Biochemist: The target is the putative S-adenosyl-L-methionine-dependent methyltransferase TehB: MSHIVIPSHWRVKRSTPFFTKDNIPPSLLTHHNTAEGIYGQICVMQGTVIFYGFADEQATEPEKRIVINAGEFAVSPPQYWHRVELSEDAQFNINFWSEKDHEGSKVMQQSKIHNQPIENLFEDTDR

The starting nanobody, numbered sequentially, is: QVQLQESGGGLVQAGGSLRLSCAASGFTVSENPVGWYRQAPGKEREFVAWIFFYGLTNYADSVKGRFTISRDNAKNTVYLQMNSLKPEDTAVYYCARMGNRLSGDRGYWGQGTQVTVSS

Predicted complex (target, then binder):
């Protein structure tokens, strides 16, 4: 079973500003992953963020769906393909964790295959 | 076991100041994001401020420049300094530690402390 808890001796390498639906980078709404050795910690302050995890870059159907409410966080392991979906009032940020001696400034990358936001996914079909 | 105890609330005139404290046990405030939320009667709970790893802070727009969040790692305590208080700041203020959804842990909230700002 994969260990998805951040190792205790790692540290935060970088933290993002707080994102809302109005300023979120579009790459977070499409398939993306973190670099090798980089864990992404999604921390939700307000509203809800839904995390969708994928078995690989090509996958169209998620293998994992995590609902993250205000006052909660979830962790994406290194190199794991995922995307997020936001409620209207969502506010969250991302902390990137690594070992102390991790090299390189880039912590994530966008998919070259699934790089367009899915604008109609928010339609409420089971209201 | 996680415990959060808020204190420092009370009645204050508009323009005044209060300092809230959140004493934590069962976890360390240096290693866990801790924040303040507030709830006025009949309203949804609203984000106020939180303090993050390496001292990163963020504030709701309605409190920026008036409120300051800080921590004392030796006392395992987080503070909210509230200056230039307005009647709109009247609410129950909750201290919160963020929960890890991967472990099935929901966010943990204290019992709250009442702040009342009179005109």
């Amino acid at each position: 079973m994969s260990h998805i808890v951040i190792p205790s001796h790692w540290r935060v390498k970088r933290s993002t500003p707080f994102f809302t639906k109005d300023n979120i980078p579009p790459s977070l709404l499409t398939h993306h992953n973190t670099a090798e050795g980089i864990y992404g910690q999604i921390c939700v302050m307000q509203g809800t963020v839904i995390f969708y995890g994928f078995a690989d870059e090509q996958a169209t159907e998620p293998e994992k769906r995590i609902v993250i409410n205000a006052g909660e966080f979830a962790v994406s392991p290194p190199q794991y393909w995922h995307r997020v979906e936001l409620s209207e009032d969502a506010q969250f940020n991302i902390n990137f964790w690594s070992e102390k001696d991790h090299e390189g400034s880039k912590v994530m990358q966008q998919s070259k295959i699934h790089n367009q936001p899915i604008e109609n996914l928010f339609e409420d079909t089971d209201r | 076991q996680v415990q959060l105890q808020e204190s420092g609330g009370g009645l204050v005139q508009a323009g005044g100041s209060l300092r809230l404290s959140c004493a934590a046990s069962g976890f360390t405030v240096s290693e866990n994001p801790v924040g303040w939320y507030r709830q006025a009667p009949g309203k949804e709970r609203e984000f106020v401020a939180w303090i993050f790893f390496y001292g990163l802070t963020n504030y709701a727009d309605s409190v920026k420049g008036r409120f300051t969040i800080s921590r004392d790692n030796a006392k395992n305590t987080v503070y909210l300094q509230m200056n230039s208080l307005k009647p709109e700041d009247t609410a129950v203020y909750y201290c919160a530690r963020m929960g890890n959804r991967l472990s099935g842990d929901r966010g943990y909230w204290g019992q709250g402390t009442q702040v009342t700002v009179s005109s």

Structural biologist: None of these binders has been made or assayed; all structures and binding effects are predictions.

Biochemist: What does S30D/Y54K/L56F do?

Structural biologist: It is predicted to be tolerated, without gain, so the parent stays. In CDR2, Lys54 loses tyrosine's packing and hydrogen bond with target Val12, while the larger Phe56 reaches target Val12 and Ser15, perhaps compensating. Neither residue at CDR1 position 30 makes a lasting contact.

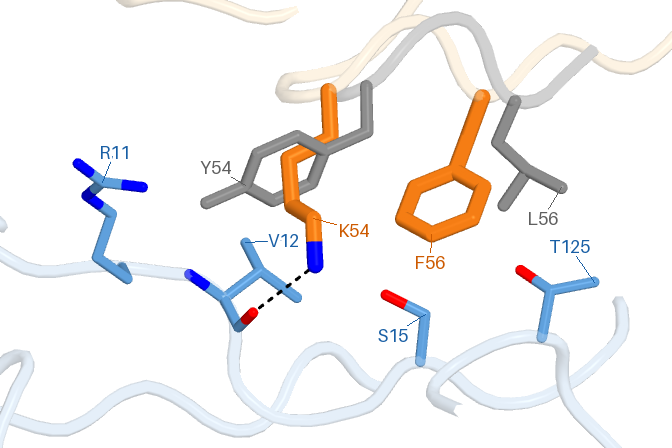
Y54K/L56F near target Val12 and Ser15, with old side chains gray, new ones orange and target residues blue. These views use one predicted model apiece and draw its polar contacts as dashes; some don't hold up in repeat predictions, and the text doesn't count them.

Biochemist: And W50D/F53W/N58F, all in CDR2?

Structural biologist: This mutant ranks lower. Trp50 lies against target Cys43 and Met45, whereas the small Asp50 only grazes Met45. Trp53 keeps target Trp97 but trades Val12 and Asn95 for Ile6 and Phe73, and position 58 shifts from target Phe18 to Ser15 and Asn95. Framework Tyr37 also loses its hydrogen bond to target Met45. No single substitution can be blamed.

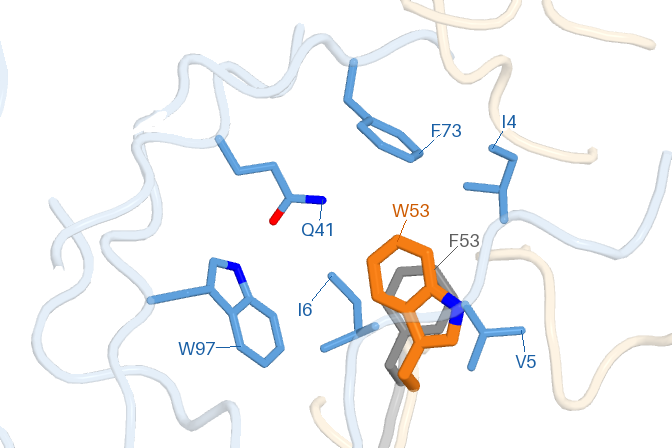
F53W near target Ile6, Phe73 and Trp97, with the parent overlaid on the new pose.

Biochemist: What about W50E alone?

Structural biologist: Predicted affinity rises, and this becomes the parent. Glutamate, longer than aspartate, still rests against target Met45. However, its contact with target Cys43 is gone, as is binder Tyr37's hydrogen bond, so the contacts do not explain the gain.

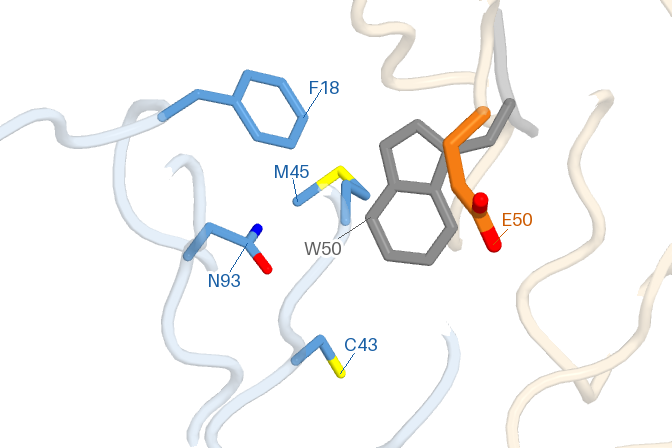
W50E beside target Phe18, Cys43, Met45 and Asn93.

Biochemist: How does Y54F/L102S/R106Y fare on that parent?

Structural biologist: Predicted affinity falls sharply, and the mutant cannot be placed reliably. The parent's Tyr54 hydrogen-bonds to the backbone of target Val12, and CDR3 Leu102 sits among target Ile4, Ile66, Ala74 and Val75. A hydroxyl and a hydrophobic side chain are removed as position 106 changes, so the cause is unclear.

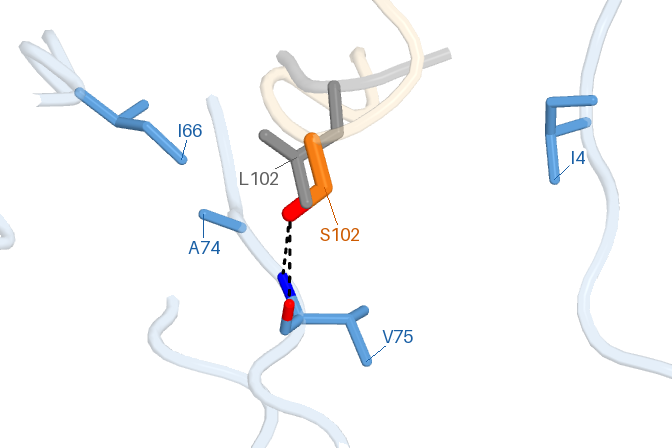
L102S among target Ile4, Ile66, Ala74 and Val75.

Biochemist: And R106Y by itself?

Structural biologist: It ranks far lower, with no dependable binding mode. CDR3 Arg106 forms a salt bridge with target Glu72 in the starting design but has no persistent contact in this parent, leaving the loss unexplained.

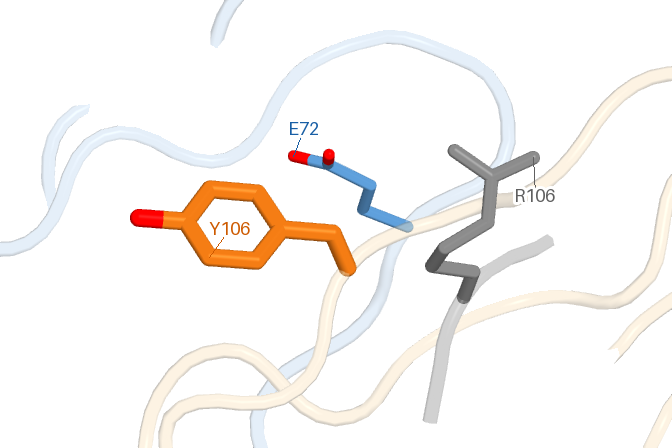
R106Y near target Glu72.

Biochemist: What happens with N58H/N100M/L102V?

Structural biologist: It is expected to reduce affinity greatly, and its placement is uncertain. The parent's Asn58 touches target Phe18 and Met45 and hydrogen-bonds to Gln91. CDR3 Asn100 bonds to the backbone of target Ile4 and leans on Phe73. Methionine lacks that amide, and valine has less reach than leucine; any of the three changes might matter.

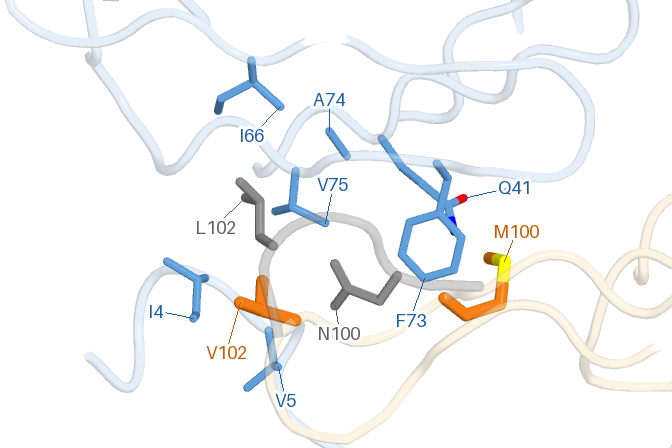
N100M/L102V on the parent's pose, near target Ile4, Phe73 and Val75.

Biochemist: What about F52L in CDR2?

Structural biologist: It is predicted to be severely damaging. Phe52 spans target Phe18, Cys43, Met45 and Asn93, and no convincing complex emerges with leucine. This largely nonpolar patch probably suits a broad, flat ring better than a branched chain.

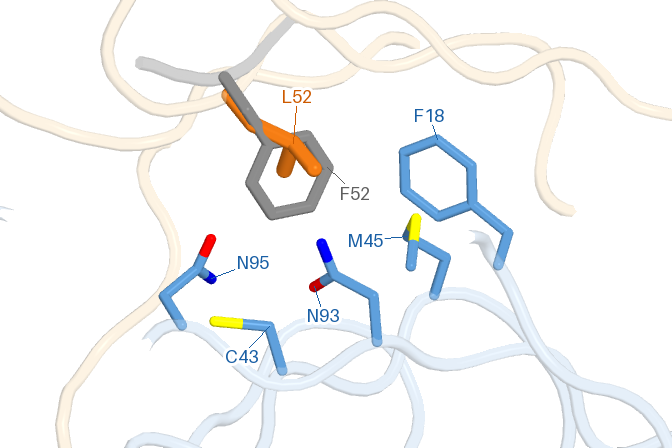
F52L on the parent's pose, near target Phe18, Cys43 and Met45.

Biochemist: And L56I/T57I/L102K?

Structural biologist: This ranks far lower, with unresolved geometry. The parent's Leu56 rests on target Phe18, which binder Thr57 only brushes. Lys102 would bring a charge to leucine's hydrophobic patch, a plausible cost that cannot be separated from the CDR2 changes.

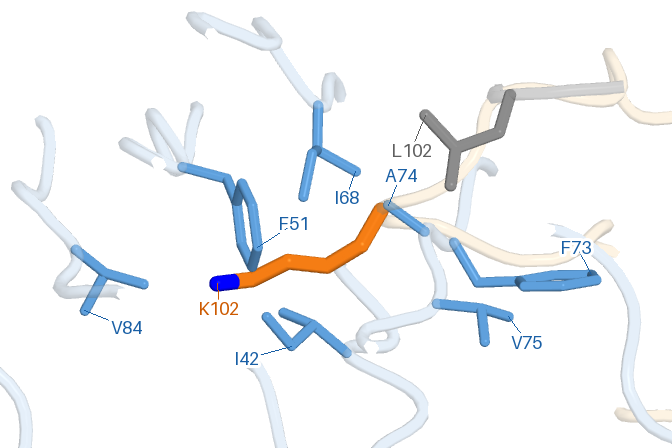
L102K on the parent's pose, near target Phe73, Ala74 and Val75.

Biochemist: How about N58M/M98N/L102Y?

Structural biologist: Predicted affinity falls steeply, and the new contacts cannot be assigned. CDR3 Met98 covers target Cys43, Met45 and Gly71 through Phe73, which a shorter, polar asparagine may fail to do. The mutant also loses the hydrogen-bonding amide at 58 and adds bulk at 102.

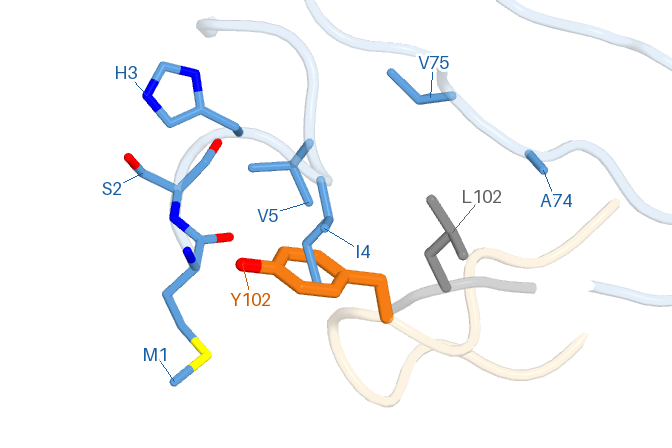
L102Y on the parent's pose, near target Ile4, Ala74 and Val75.

Biochemist: What does F52L/F53Y/L56G give?

Structural biologist: It ranks much lower and has no trustworthy pose. F52L could suffice, given its effect alone. In addition, glycine removes the side chain touching target Phe18, and Tyr53 adds a hydroxyl to the ring lying against target Val12, Asn95 and Trp97.

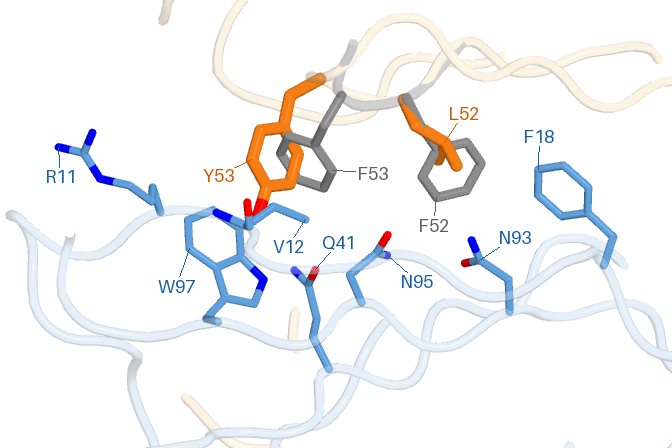
F52L/F53Y on the parent's pose, near target Val12, Phe18 and Trp97.

Biochemist: And N100Y?

Structural biologist: It is expected to reduce affinity sharply, leaving no clear docking arrangement. Tyrosine probably cannot reproduce the compact amide's hydrogen bond to target Ile4 while fitting beside Phe73.

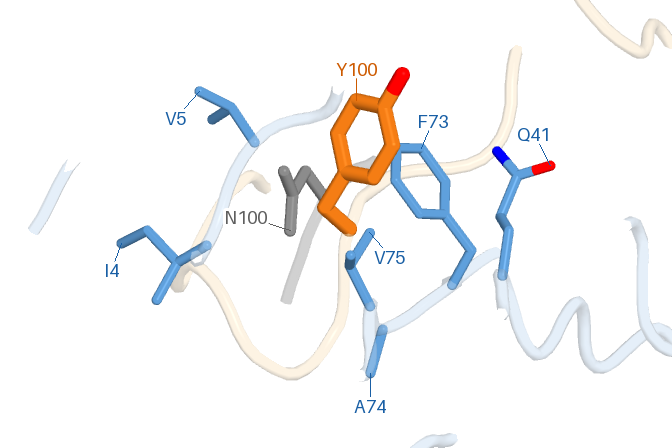
N100Y on the parent's pose, near target Ile4 and Phe73.

Biochemist: What about N100D?

Structural biologist: That is also predicted to be severely damaging, with placement again uncertain. Aspartate keeps the size but adds charge, and its side chain cannot donate a hydrogen bond. Both single mutants suggest that the amide itself matters against target Ile4.

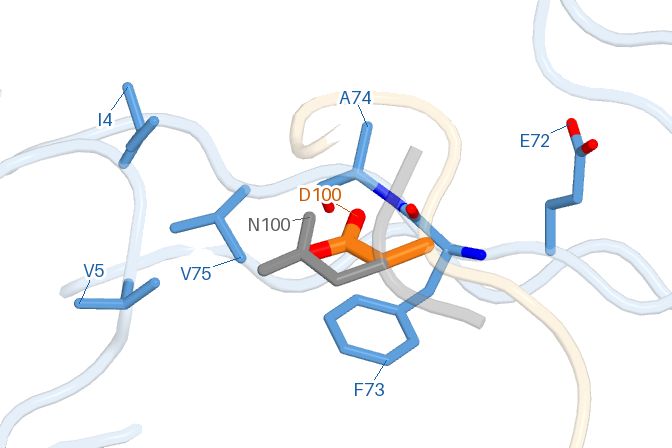
N100D on the parent's pose, near target Ile4, Glu72 and Phe73.

Biochemist: How does F53Y/R101L/S103N do?

Structural biologist: It ranks far lower, without a credible complex. CDR3 Arg101 lies along target Glu72 and hydrogen-bonds to the backbones of Val67 and Phe73. Leucine could keep only main-chain bonds. Binder Ser103 merely skims target Ile4, but neither its replacement nor the added hydroxyl at 53 can be ruled out.

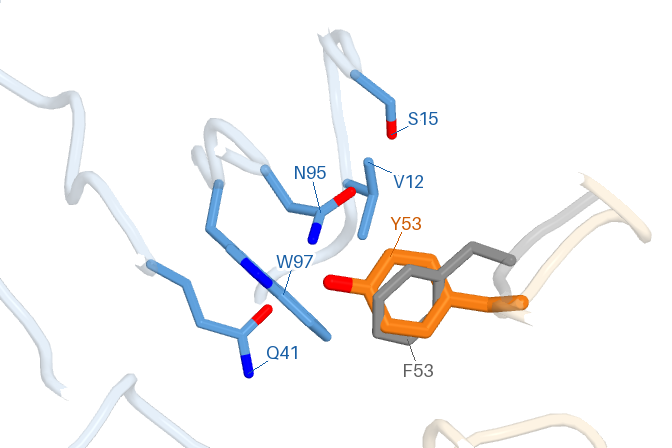
F53Y on the parent's pose, near target Val12, Asn95 and Trp97.

Biochemist: And Y54L?

Structural biologist: Predicted affinity falls greatly, and the binding mode is undefined. Leucine lacks the ring and hydroxyl that tyrosine offers target Val12. Yet Lys54 is tolerated alongside other substitutions in the starting design, so this sensitivity probably depends on context.

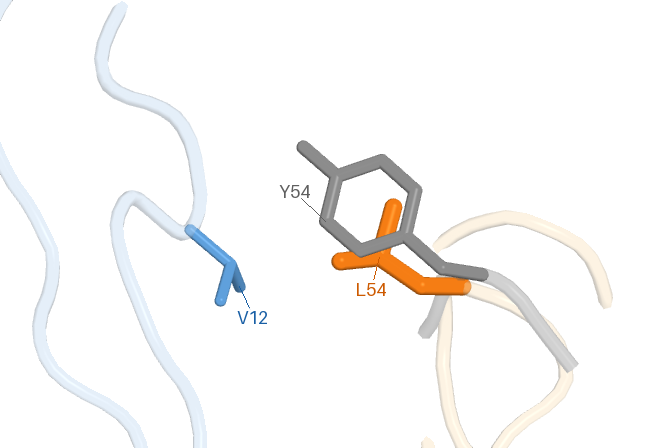
Y54L on the parent's pose, beside target Val12.

Biochemist: What about E50W/Y54F/L102S?

Structural biologist: It is expected to enhance affinity and becomes the parent. Restored Trp50 keeps the contact with target Met45. Phe54 loses the hydrogen bond but spreads over target Val12, Arg14 and Ser15. Ser102 exchanges hydrophobic packing for hydrogen bonds with target His3 and the Val75 backbone. Framework Tyr37 gains bonds to the backbones of target Met45 and Gly71. The earlier drop with Y54F/L102S may therefore reflect the accompanying Glu50 and Tyr106.

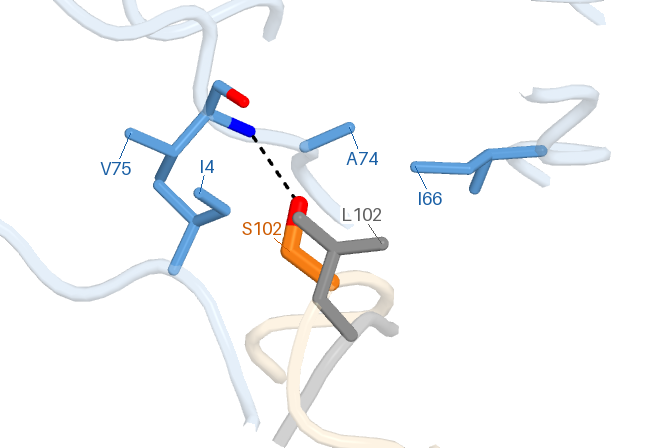
L102S beside target Ile4, Ile66, Ala74 and Val75.

Biochemist: And F54Y/R97S/R101N?

Structural biologist: This mutant ranks lower. Asn101 preserves the bonds to the target backbone but replaces the salt bridge to target Glu72 with a hydrogen bond, plausibly weakening attraction. Tyr54 touches only target Val12, and binder Ser102 loses its bond to Val75. CDR3 position 97 grazes target Gly71 either way.

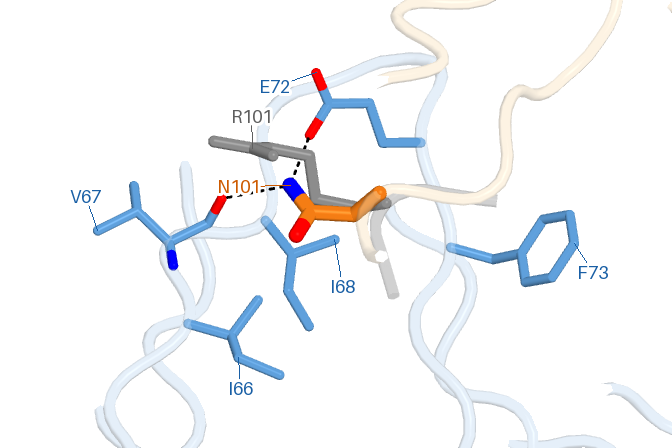
R101N near target Val67, Glu72 and Phe73.

Biochemist: What does F53T/F54Y/R106Y do?

Structural biologist: It is predicted to be advantageous and is kept. The small Thr53 gives up phenylalanine's packing, while Tyr54 moves from target Val12, Arg14 and Ser15 onto Trp97, perhaps using the vacated space. Tyr106 loses this parent's salt bridge to target Glu72. Binder Pro33 and Tyr37 gain packing against target Phe73 and Met45, respectively, while binder Phe52 leaves Phe18 and Met45. These mixed changes do not clearly explain the gain.

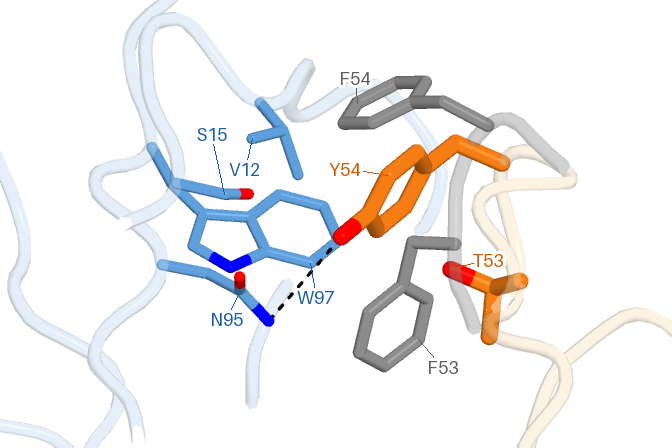
F53T/F54Y near target Val12, Ser15, Asn95 and Trp97, with the parent overlaid on the new pose.

Biochemist: Which design is best overall?

Structural biologist: That one, which ranks far higher than the start and has a confidently predicted interface. Its net substitutions are F53T/L102S/R106Y: QVQLQESGGGLVQAGGSLRLSCAASGFTVSENPVGWYRQAPGKEREFVAWIFTYGLTNYADSVKGRFTISRDNAKNTVYLQMNSLKPEDTAVYYCARMGNRSSGDYGYWGQGTQVTVSS

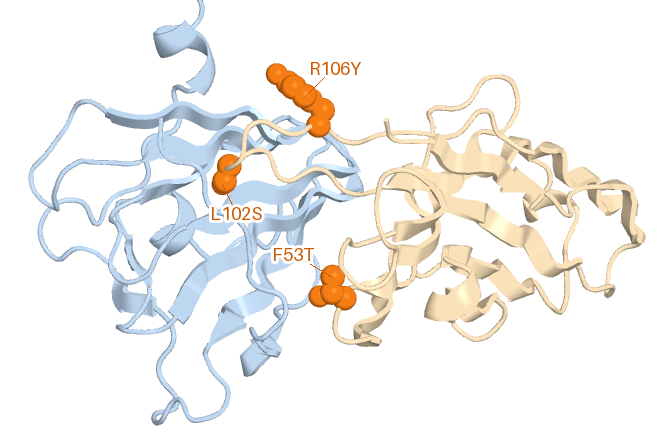
The final complex, with the target pale blue, the binder pale orange and F53T/L102S/R106Y as orange spheres.

Biochemist: So what does this target want from a binder?

Structural biologist: The predictions favor a CDR3 that pairs with the target strand at Gly71 and Phe73 through the backbones of binder Gly99 and Arg101. Around that pairing, they favor a flexible, hydrophobic Met98, an amide at 100 and a positive charge at 101 facing target Glu72. Binder aromatics Tyr37, Phe47, Trp50 and Phe52 cover the target's Phe18, Cys43 and Met45 patch, although glutamate also serves at 50. An aromatic at 53 or 54 meets target Trp97, and position 102 can use leucine's packing or serine's hydrogen bonding.

They argue against replacing Asn100 or putting leucine at 52 or 54. Those warnings come from the Glu50 parent, however, which may be unusually fragile: R106Y is predicted to be severely damaging there, yet appears in the best design.